Designing a minibinder against a Massilia frigida pilin

The target is a pilin from Massilia frigida, possibly just one domain of the protein. Its binding site is a largely helical surface bordered by loops, and the binder is a 91-residue helical miniprotein. Nothing here was tested at the bench: the structures and all effects on binding are computed.

Target sequence: VALPAYQDYVAKTKVTAAADEAAGGRTGIDTEVMQSPNLSAAAAMQATKMQAESINCTITTTAATAGVVDLSCTIKGGPASVTGKTVTWSRATSGNWTCKAIGVAAEHTTPSCPP

Starting binder: MSLVDIIRAKRDRVREIVERRGYSEDSPASRDDIRAIVRYLDDLYRRVAEAGGAPENLEFIALLREQLRARAQAPGPNPLVSFRRQLDDLL

Backbone model:
Amino acid sequence: VALPAYQDYVAKTKVTAAADEAAGGRTGIDTEVMQSPNLSAAAAMQATKMQAESINCTITTTAATAGVVDLSCTIKGGPASVTGKTVTWSRATSGNWTCKAIGVAAEHTTPSCPP
Amino acid sequence: MSLVDIIRAKRDRVREIVERRGYSEDSPASRDDIRAIVRYLDDLYRRVAEAGGAPENLEFIALLREQLRARAQAPGPNPLVSFRRQLDDLL
């Protein structure tokens, strides 16, 4: 009976970690796209200064096109409700970043990174 | 001790350090502050285990330790500020 509450805490812990870790790569991308708004996916990933694999995430990016780029964490570990799901920070041409926790139930997300 | 009690106690300890140091998202965190929180989690784990606490509580303490260490190793915001935010979100 206590296990459902535990699993919810673990799920939310993994989702918030994914958003926080991926958020860390935004500044590097901002810097690079100011100089070169079109980057290959490899260049965008290098710009994050992140390792591709962490305990919480497999980190990927799309190519940057006119400053538009996605920076994603695919969640490692945690309950089936969140493992393998993707938290994506999306950069608009304006330079604004928004976050989505794709495929994640609302109760495991935060207002700053909704499903 | 319940999972909520564990989360709240850790959040309060991390908040105290963040406020005392004046850490912001952009501040580097002292390794001594990070080690202190890790040590507190290790001490809590040991006390809960010795008292015969529920395996879920032990696993959750270990998870929190893992999350703090991961934040300390990644680029991005101050690991204690972000860890406090994570703990706040759980409550």

Binder helices 1, 3 and 4 meet around target Y6, Y9 and V10, and helices 3 and 4 continue along the target helix toward T13 and D20. Substitutions are always in the binder, and each trial is compared with the parent sequence, the best design up to that point.

1. What happens with V4P and A74V, where V4 grazes target Y9 and A74, in a loop, has no steady contact? The pair is predicted to improve binding. P4 rests against Y9, V74 reaches target E21, and binder A70 now meets target I55. Added nonpolar contact may explain the gain, though neither substitution is isolated. Both enter the parent sequence.

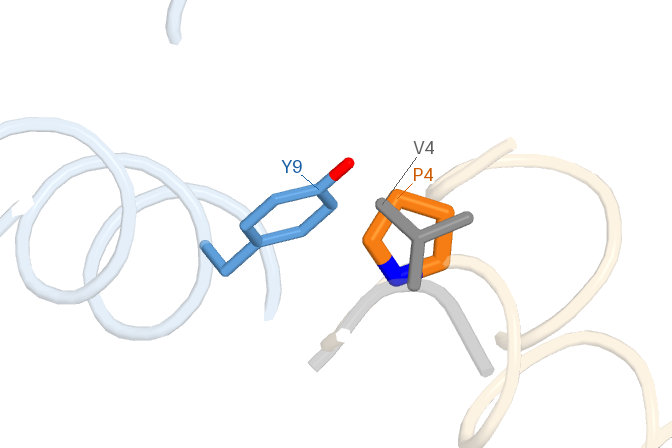
V4P beside target Y9, with the old side chain in gray, the new one in orange and target residues in blue. Here and below, any dashes link polar atoms that lie close in one sampled model; the discussion ignores those that don't recur across predictions.

2. How do F60Y and Q67S fare, given that F60 lies against target Y6, Y9 and V10, while Q67 touches target T13 and hydrogen-bonds to N56? Predicted affinity is much lower. Y60 keeps its neighbors and adds a hydrogen bond to T13, but S67 only brushes target A17, and the binder loses touch with target I55 and M50. Serine may be too short to hold that side of the interface, or the added hydroxyl may be unwelcome.

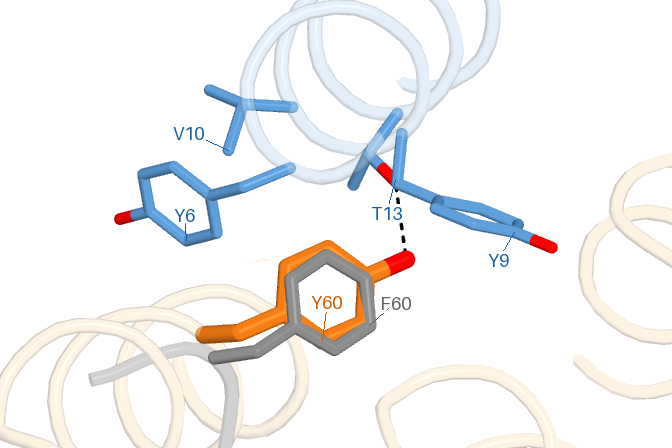
F60Y with target Y6, Y9, V10 and T13.

3. I6 makes no lasting target contact, and L63 sits on target V10 and T13. What follows from I6Y and L63F? The variant is far inferior by the score. F63 keeps both contacts and adds target K14, the new tyrosine stays off the target, and P4 leaves target Y9. These small shifts do not readily explain the drop.

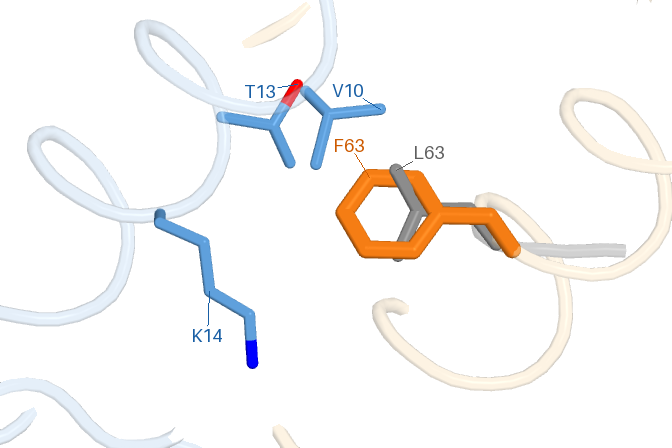
L63F with target V10, T13 and K14.

4. What do E66R and L90N do, when E66 leans on target I55 and L90 on target K12? They make a much poorer predicted binder, with no reliable placement on the target. Asparagine may be a weak partner for the hydrocarbon stem of K12, but the charge reversal at 66 could also be responsible.

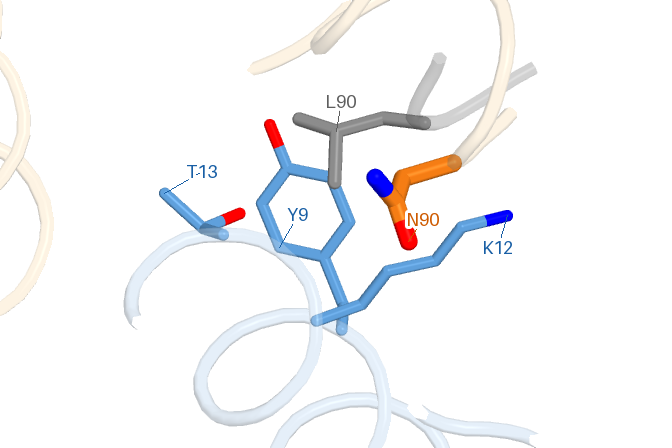
L90N with target Y9, K12 and T13.

5. Binder L3 touches target V1, Y6 and Y9, and L90 touches target K12. How does the design respond to L3V and L90K? Predicted binding is severely impaired, and the pose becomes uncertain. Valine has less reach toward the tyrosines, and K90 would bring a like charge near K12.

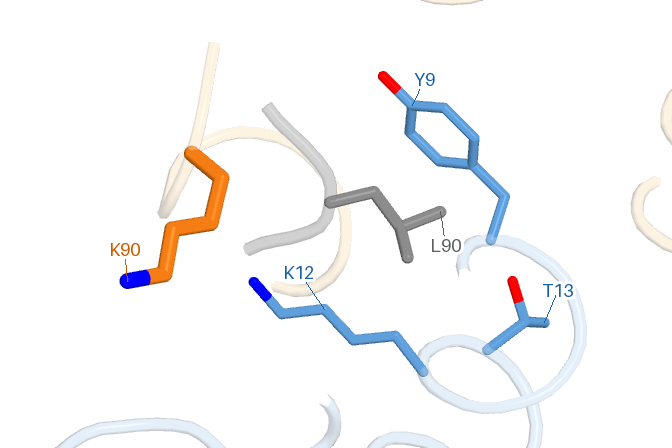
L90K, laid onto the parent's pose, with target Y9, K12 and T13.

6. What comes of L3K, L63F, V74P and S82Y? In the parent, L3 contacts target V1, Y6 and Y9, L63 contacts V10 and T13, V74 meets E21, and S82 skims D20. Predicted affinity falls sharply, and no dependable complex emerges. Putting a charge at the nonpolar contact of position 3 is one plausible cause among four changes.

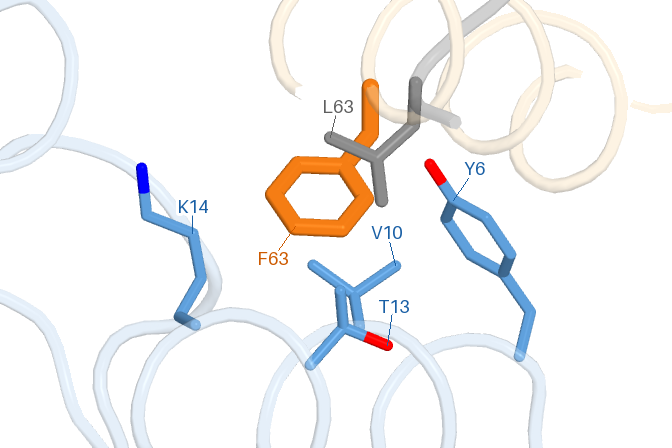
L63F with target Y6, V10, T13 and K14.

7. F60 covers target Y6, Y9 and V10, and L90 adjoins target K12. What is the effect of F60Y with L90Y? This variant is inferior by the score. Y60 hydrogen-bonds to target T13 but leaves V10, while Y90 contacts Y9 and K12 and bonds to the backbone of target D8 and Y9. Binder Q86 and D89 lose their hydrogen bonds, so the new bonds may merely replace old ones.

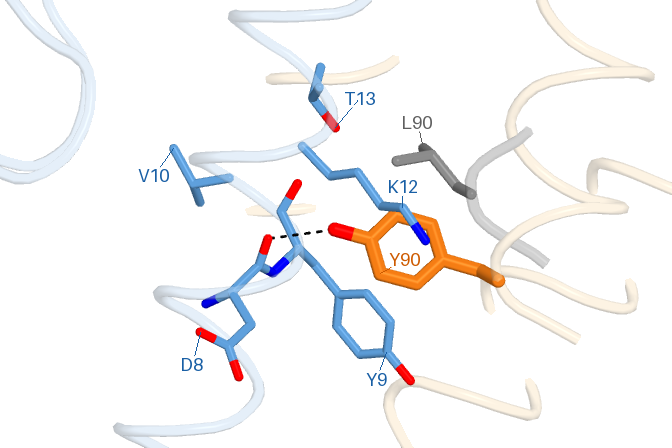
L90Y with target D8, Y9, V10, K12 and T13.

8. How do L3Y, P4I, E59D and L63V perform together? L3 touches target V1, Y6 and Y9, P4 touches Y9, E59 hydrogen-bonds to Y6, and L63 rests on V10 and T13. The result is a far poorer predicted binder whose position is unresolved. Enlarging two side chains and shortening two others may spoil the fit around the target's tyrosines.

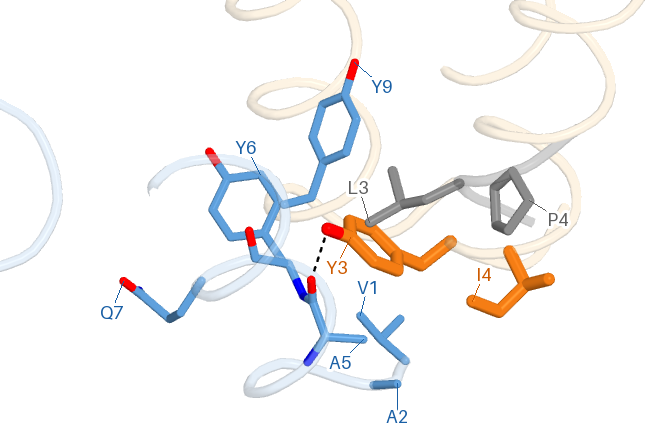
L3Y and P4I with nearby target residues, including V1, Y6 and Y9.

9. L63 lies on target V10 and T13, and Q86 hydrogen-bonds to target T16 and the backbone of T13. What do L63M and Q86Y bring? They are predicted to impair binding greatly, leaving no trustworthy pose. A tyrosine ring may be too bulky so near the target helix, although the methionine's share is unknown.

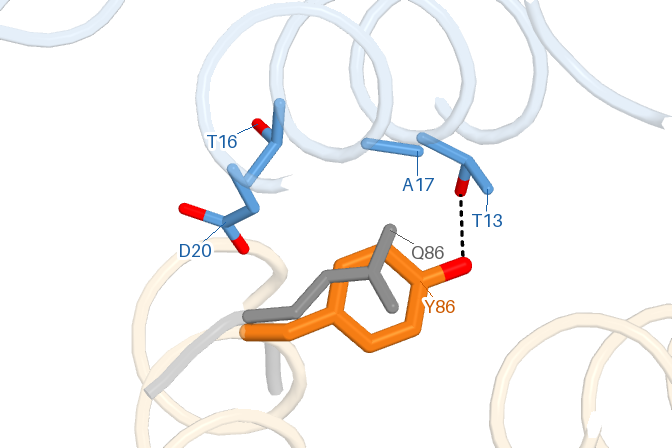
Q86Y with target T13, T16, A17 and D20.

10. What happens with E56R and R71I, where E56 touches target Y6 and R71 forms a salt bridge with target D20? Predicted affinity is far lower, and the binder cannot be placed with confidence. Isoleucine cannot pair with the aspartate, and R56 reverses a charge beside Y6; either could matter.

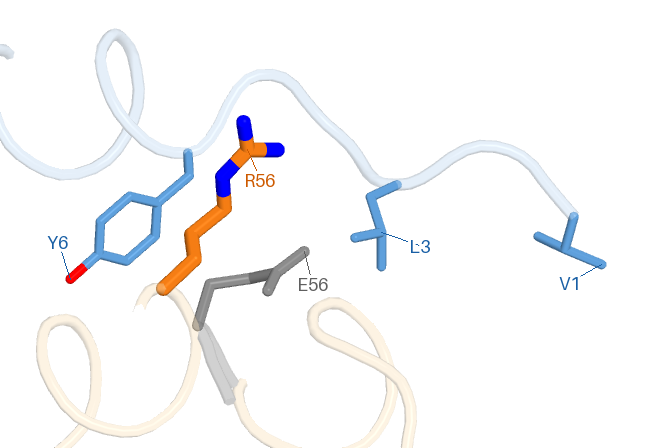
E56R with target V1, L3 and Y6.

11. I7, E56, E66 and L90 contact target Y9, Y6, I55 and K12, respectively. How do I7L, E56M, E66I and L90F compare? The variant is markedly inferior by the score and has no settled binding mode. All four new side chains are hydrophobic, which suggests that nonpolar character alone is not enough at this site.

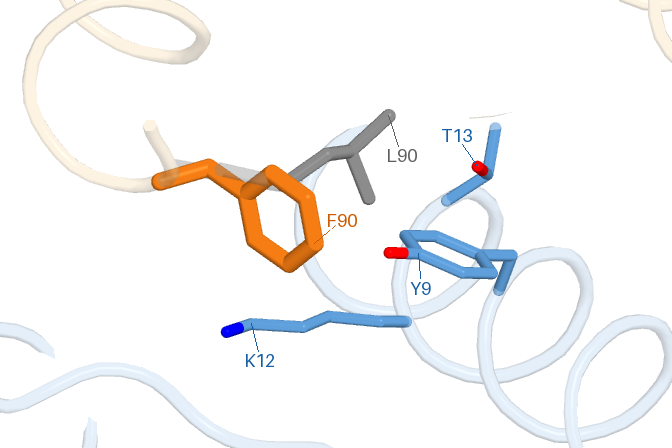
L90F, laid onto the parent's pose, with target Y9, K12 and T13.

12. What follows from D32A and Q86A, given that D32 has no steady target contact and Q86 hydrogen-bonds to target T16 and the T13 backbone? Predicted affinity is higher. A32 stays off the target, A86 lightly touches target T16 and D20, and binder R85 loses its salt bridge to D20. The contacts do not explain the gain, though alanine favors helices and might ease a tight fit. Both substitutions are carried forward.

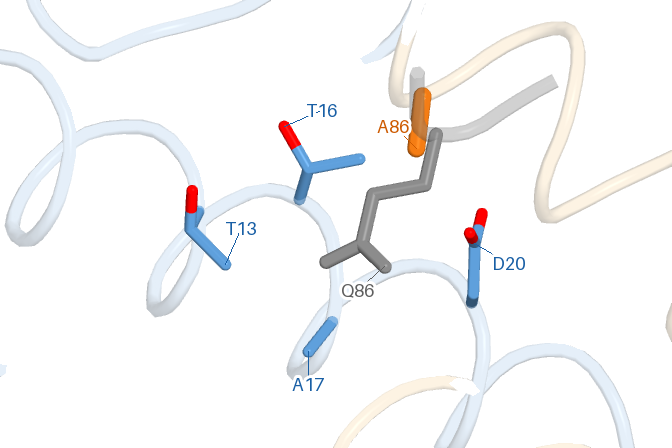
Q86A with target T13, T16, A17 and D20.

13. A70 sits against target I55, and A86 just reaches target T16 and D20. What do A70Y and A86G do? They yield a much poorer predicted binder with no convincing pose. Tyrosine may crowd the I55 loop, and glycine may loosen binder helix 4.

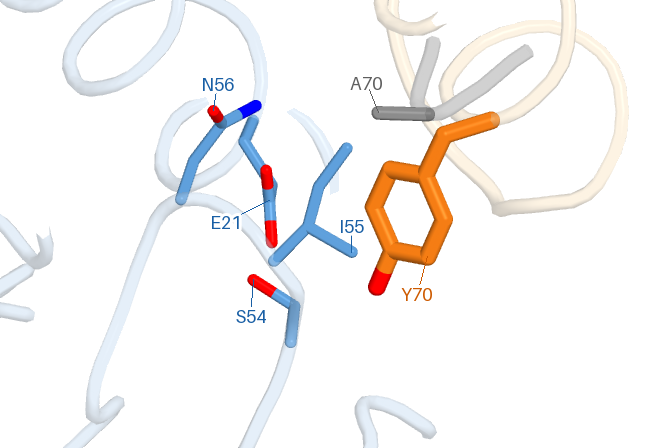
A70Y with target E21, S54, I55 and N56.

14. How do P4H and V74K fare, when P4 touches target Y9 and V74 touches target E21? The pair is predicted to impair binding. H4 hydrogen-bonds to Y9, and K74 lies against E21 without a salt bridge. R85 regains target D20, but Q67 leaves target T13 and P75 leaves M50. The polar gains may not repay the lost packing.

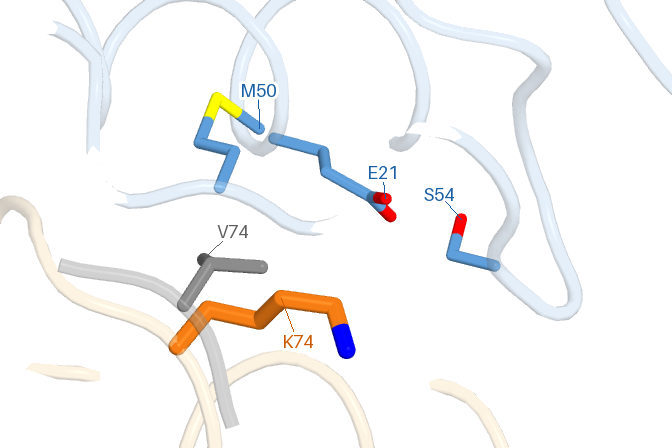
V74K with target E21, M50 and S54.

15. F60 contacts target Y6, Y9 and V10, while R71 both touches and salt-bridges target D20. What comes of F60V and R71K? Predicted affinity drops steeply, and the arrangement of the two proteins is uncertain. Valine may be too short for the tyrosines and suits helices poorly, while lysine keeps arginine's charge but has less reach.

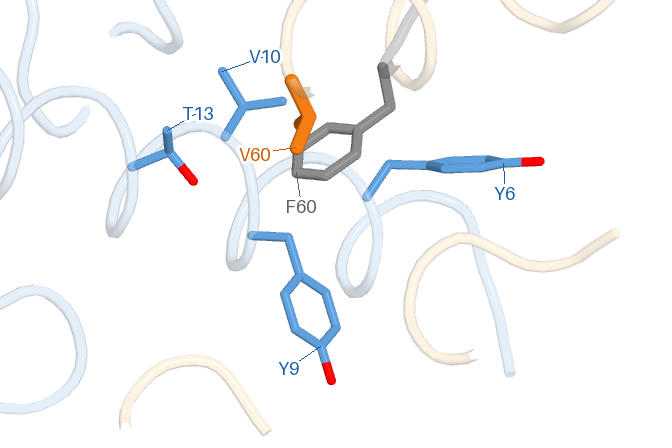
F60V with target Y6, Y9, V10 and T13.

16. What is the effect of K10I, F60L, L63F and P75K? K10 has no steady target contact, F60 touches target Y6, Y9 and V10, L63 touches V10 and T13, and P75 touches M50. This variant is far superior by the score, and all four substitutions join the parent sequence. I10 stays off the target, L60 keeps Y6 and Y9, and F63 covers V10 and T13. K75 lies along target K49 and hydrogen-bonds to the G24 backbone. Binder P77, S82 and R85 engage target D20, while P4 leaves Y9 and E59 loses its bond to Y6. F63 also appeared in two rejected variants, so it may need the room left by a smaller residue at 60, but no substitution can be credited alone.

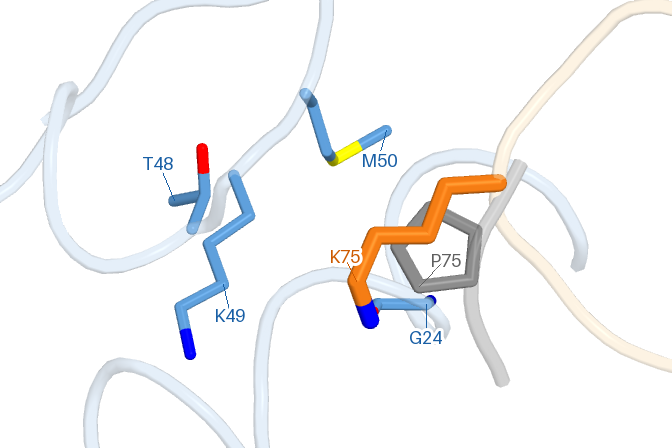
P75K with target G24, T48, K49 and M50.

17. How do Q67W, R71N, Q73M and S82T perform? Q67 touches target T13 and hydrogen-bonds to N56, R71 rests on A17, Q73 grazes I55, and S82 hydrogen-bonds to D20. They make a far poorer predicted binder that lacks a reliable pose. Tryptophan may crowd position 67 and forfeit the N56 bond, though the other changes could contribute.

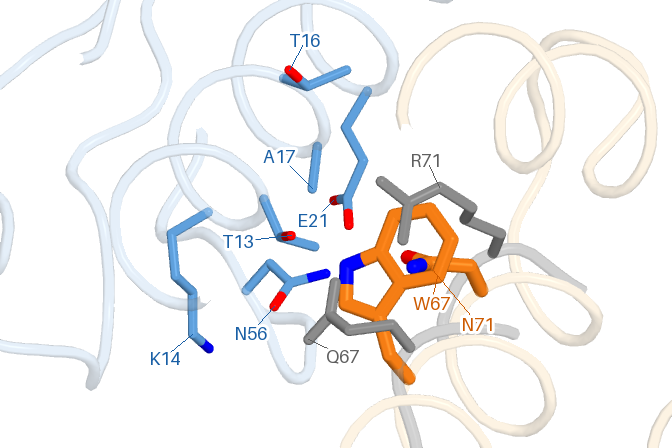
Q67W and R71N, laid onto the parent's pose, with target residues including T13, A17 and N56.

The best design is that of trial 16, a far better predicted binder than the start, with a confidently modelled interface. It carries V4P, K10I, D32A, F60L, L63F, A74V, P75K and Q86A.

Final binder: MSLPDIIRAIRDRVREIVERRGYSEDSPASRADIRAIVRYLDDLYRRVAEAGGAPENLELIAFLREQLRARAQVKGPNPLVSFRRALDDLL

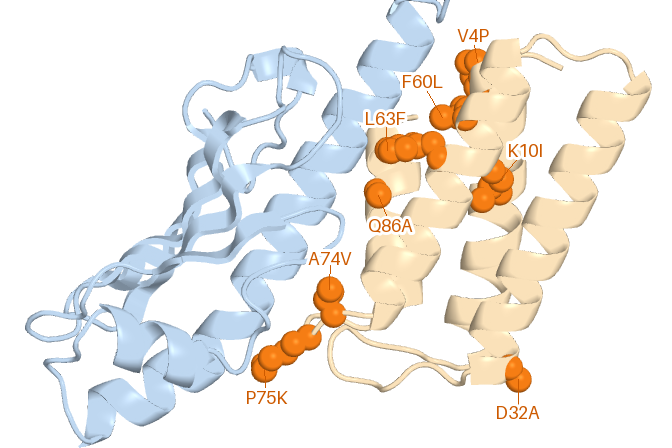
The whole final complex, with the target in pale blue, the binder in pale orange and side chains that differ from the start as orange spheres.

The predictions favor closely fitted nonpolar side chains over target Y6, Y9, V10, K12 and T13: binder L3, I7, L60, F63 and L90, with leucine at 60 and phenylalanine at 63 taken together. They favor alanine at 70 and 86, facing target I55 and T16, and valine at 74 against E21. Polar links complete the interface, with Q67 bonding to target N56, K75 to the G24 backbone, and S82 and R85 to D20. Binder E66 and R71 rest on target I55 and A17.

Because substitutions always came in groups, the cautions are tentative. The predictions disfavor variants that replace L3, L90, Q67 or R71, put tyrosine or valine at 60, put tyrosine at 70 or 86, or put glycine at 86. Extra hydrogen bonds do not by themselves ensure higher predicted affinity, especially when existing contacts are lost.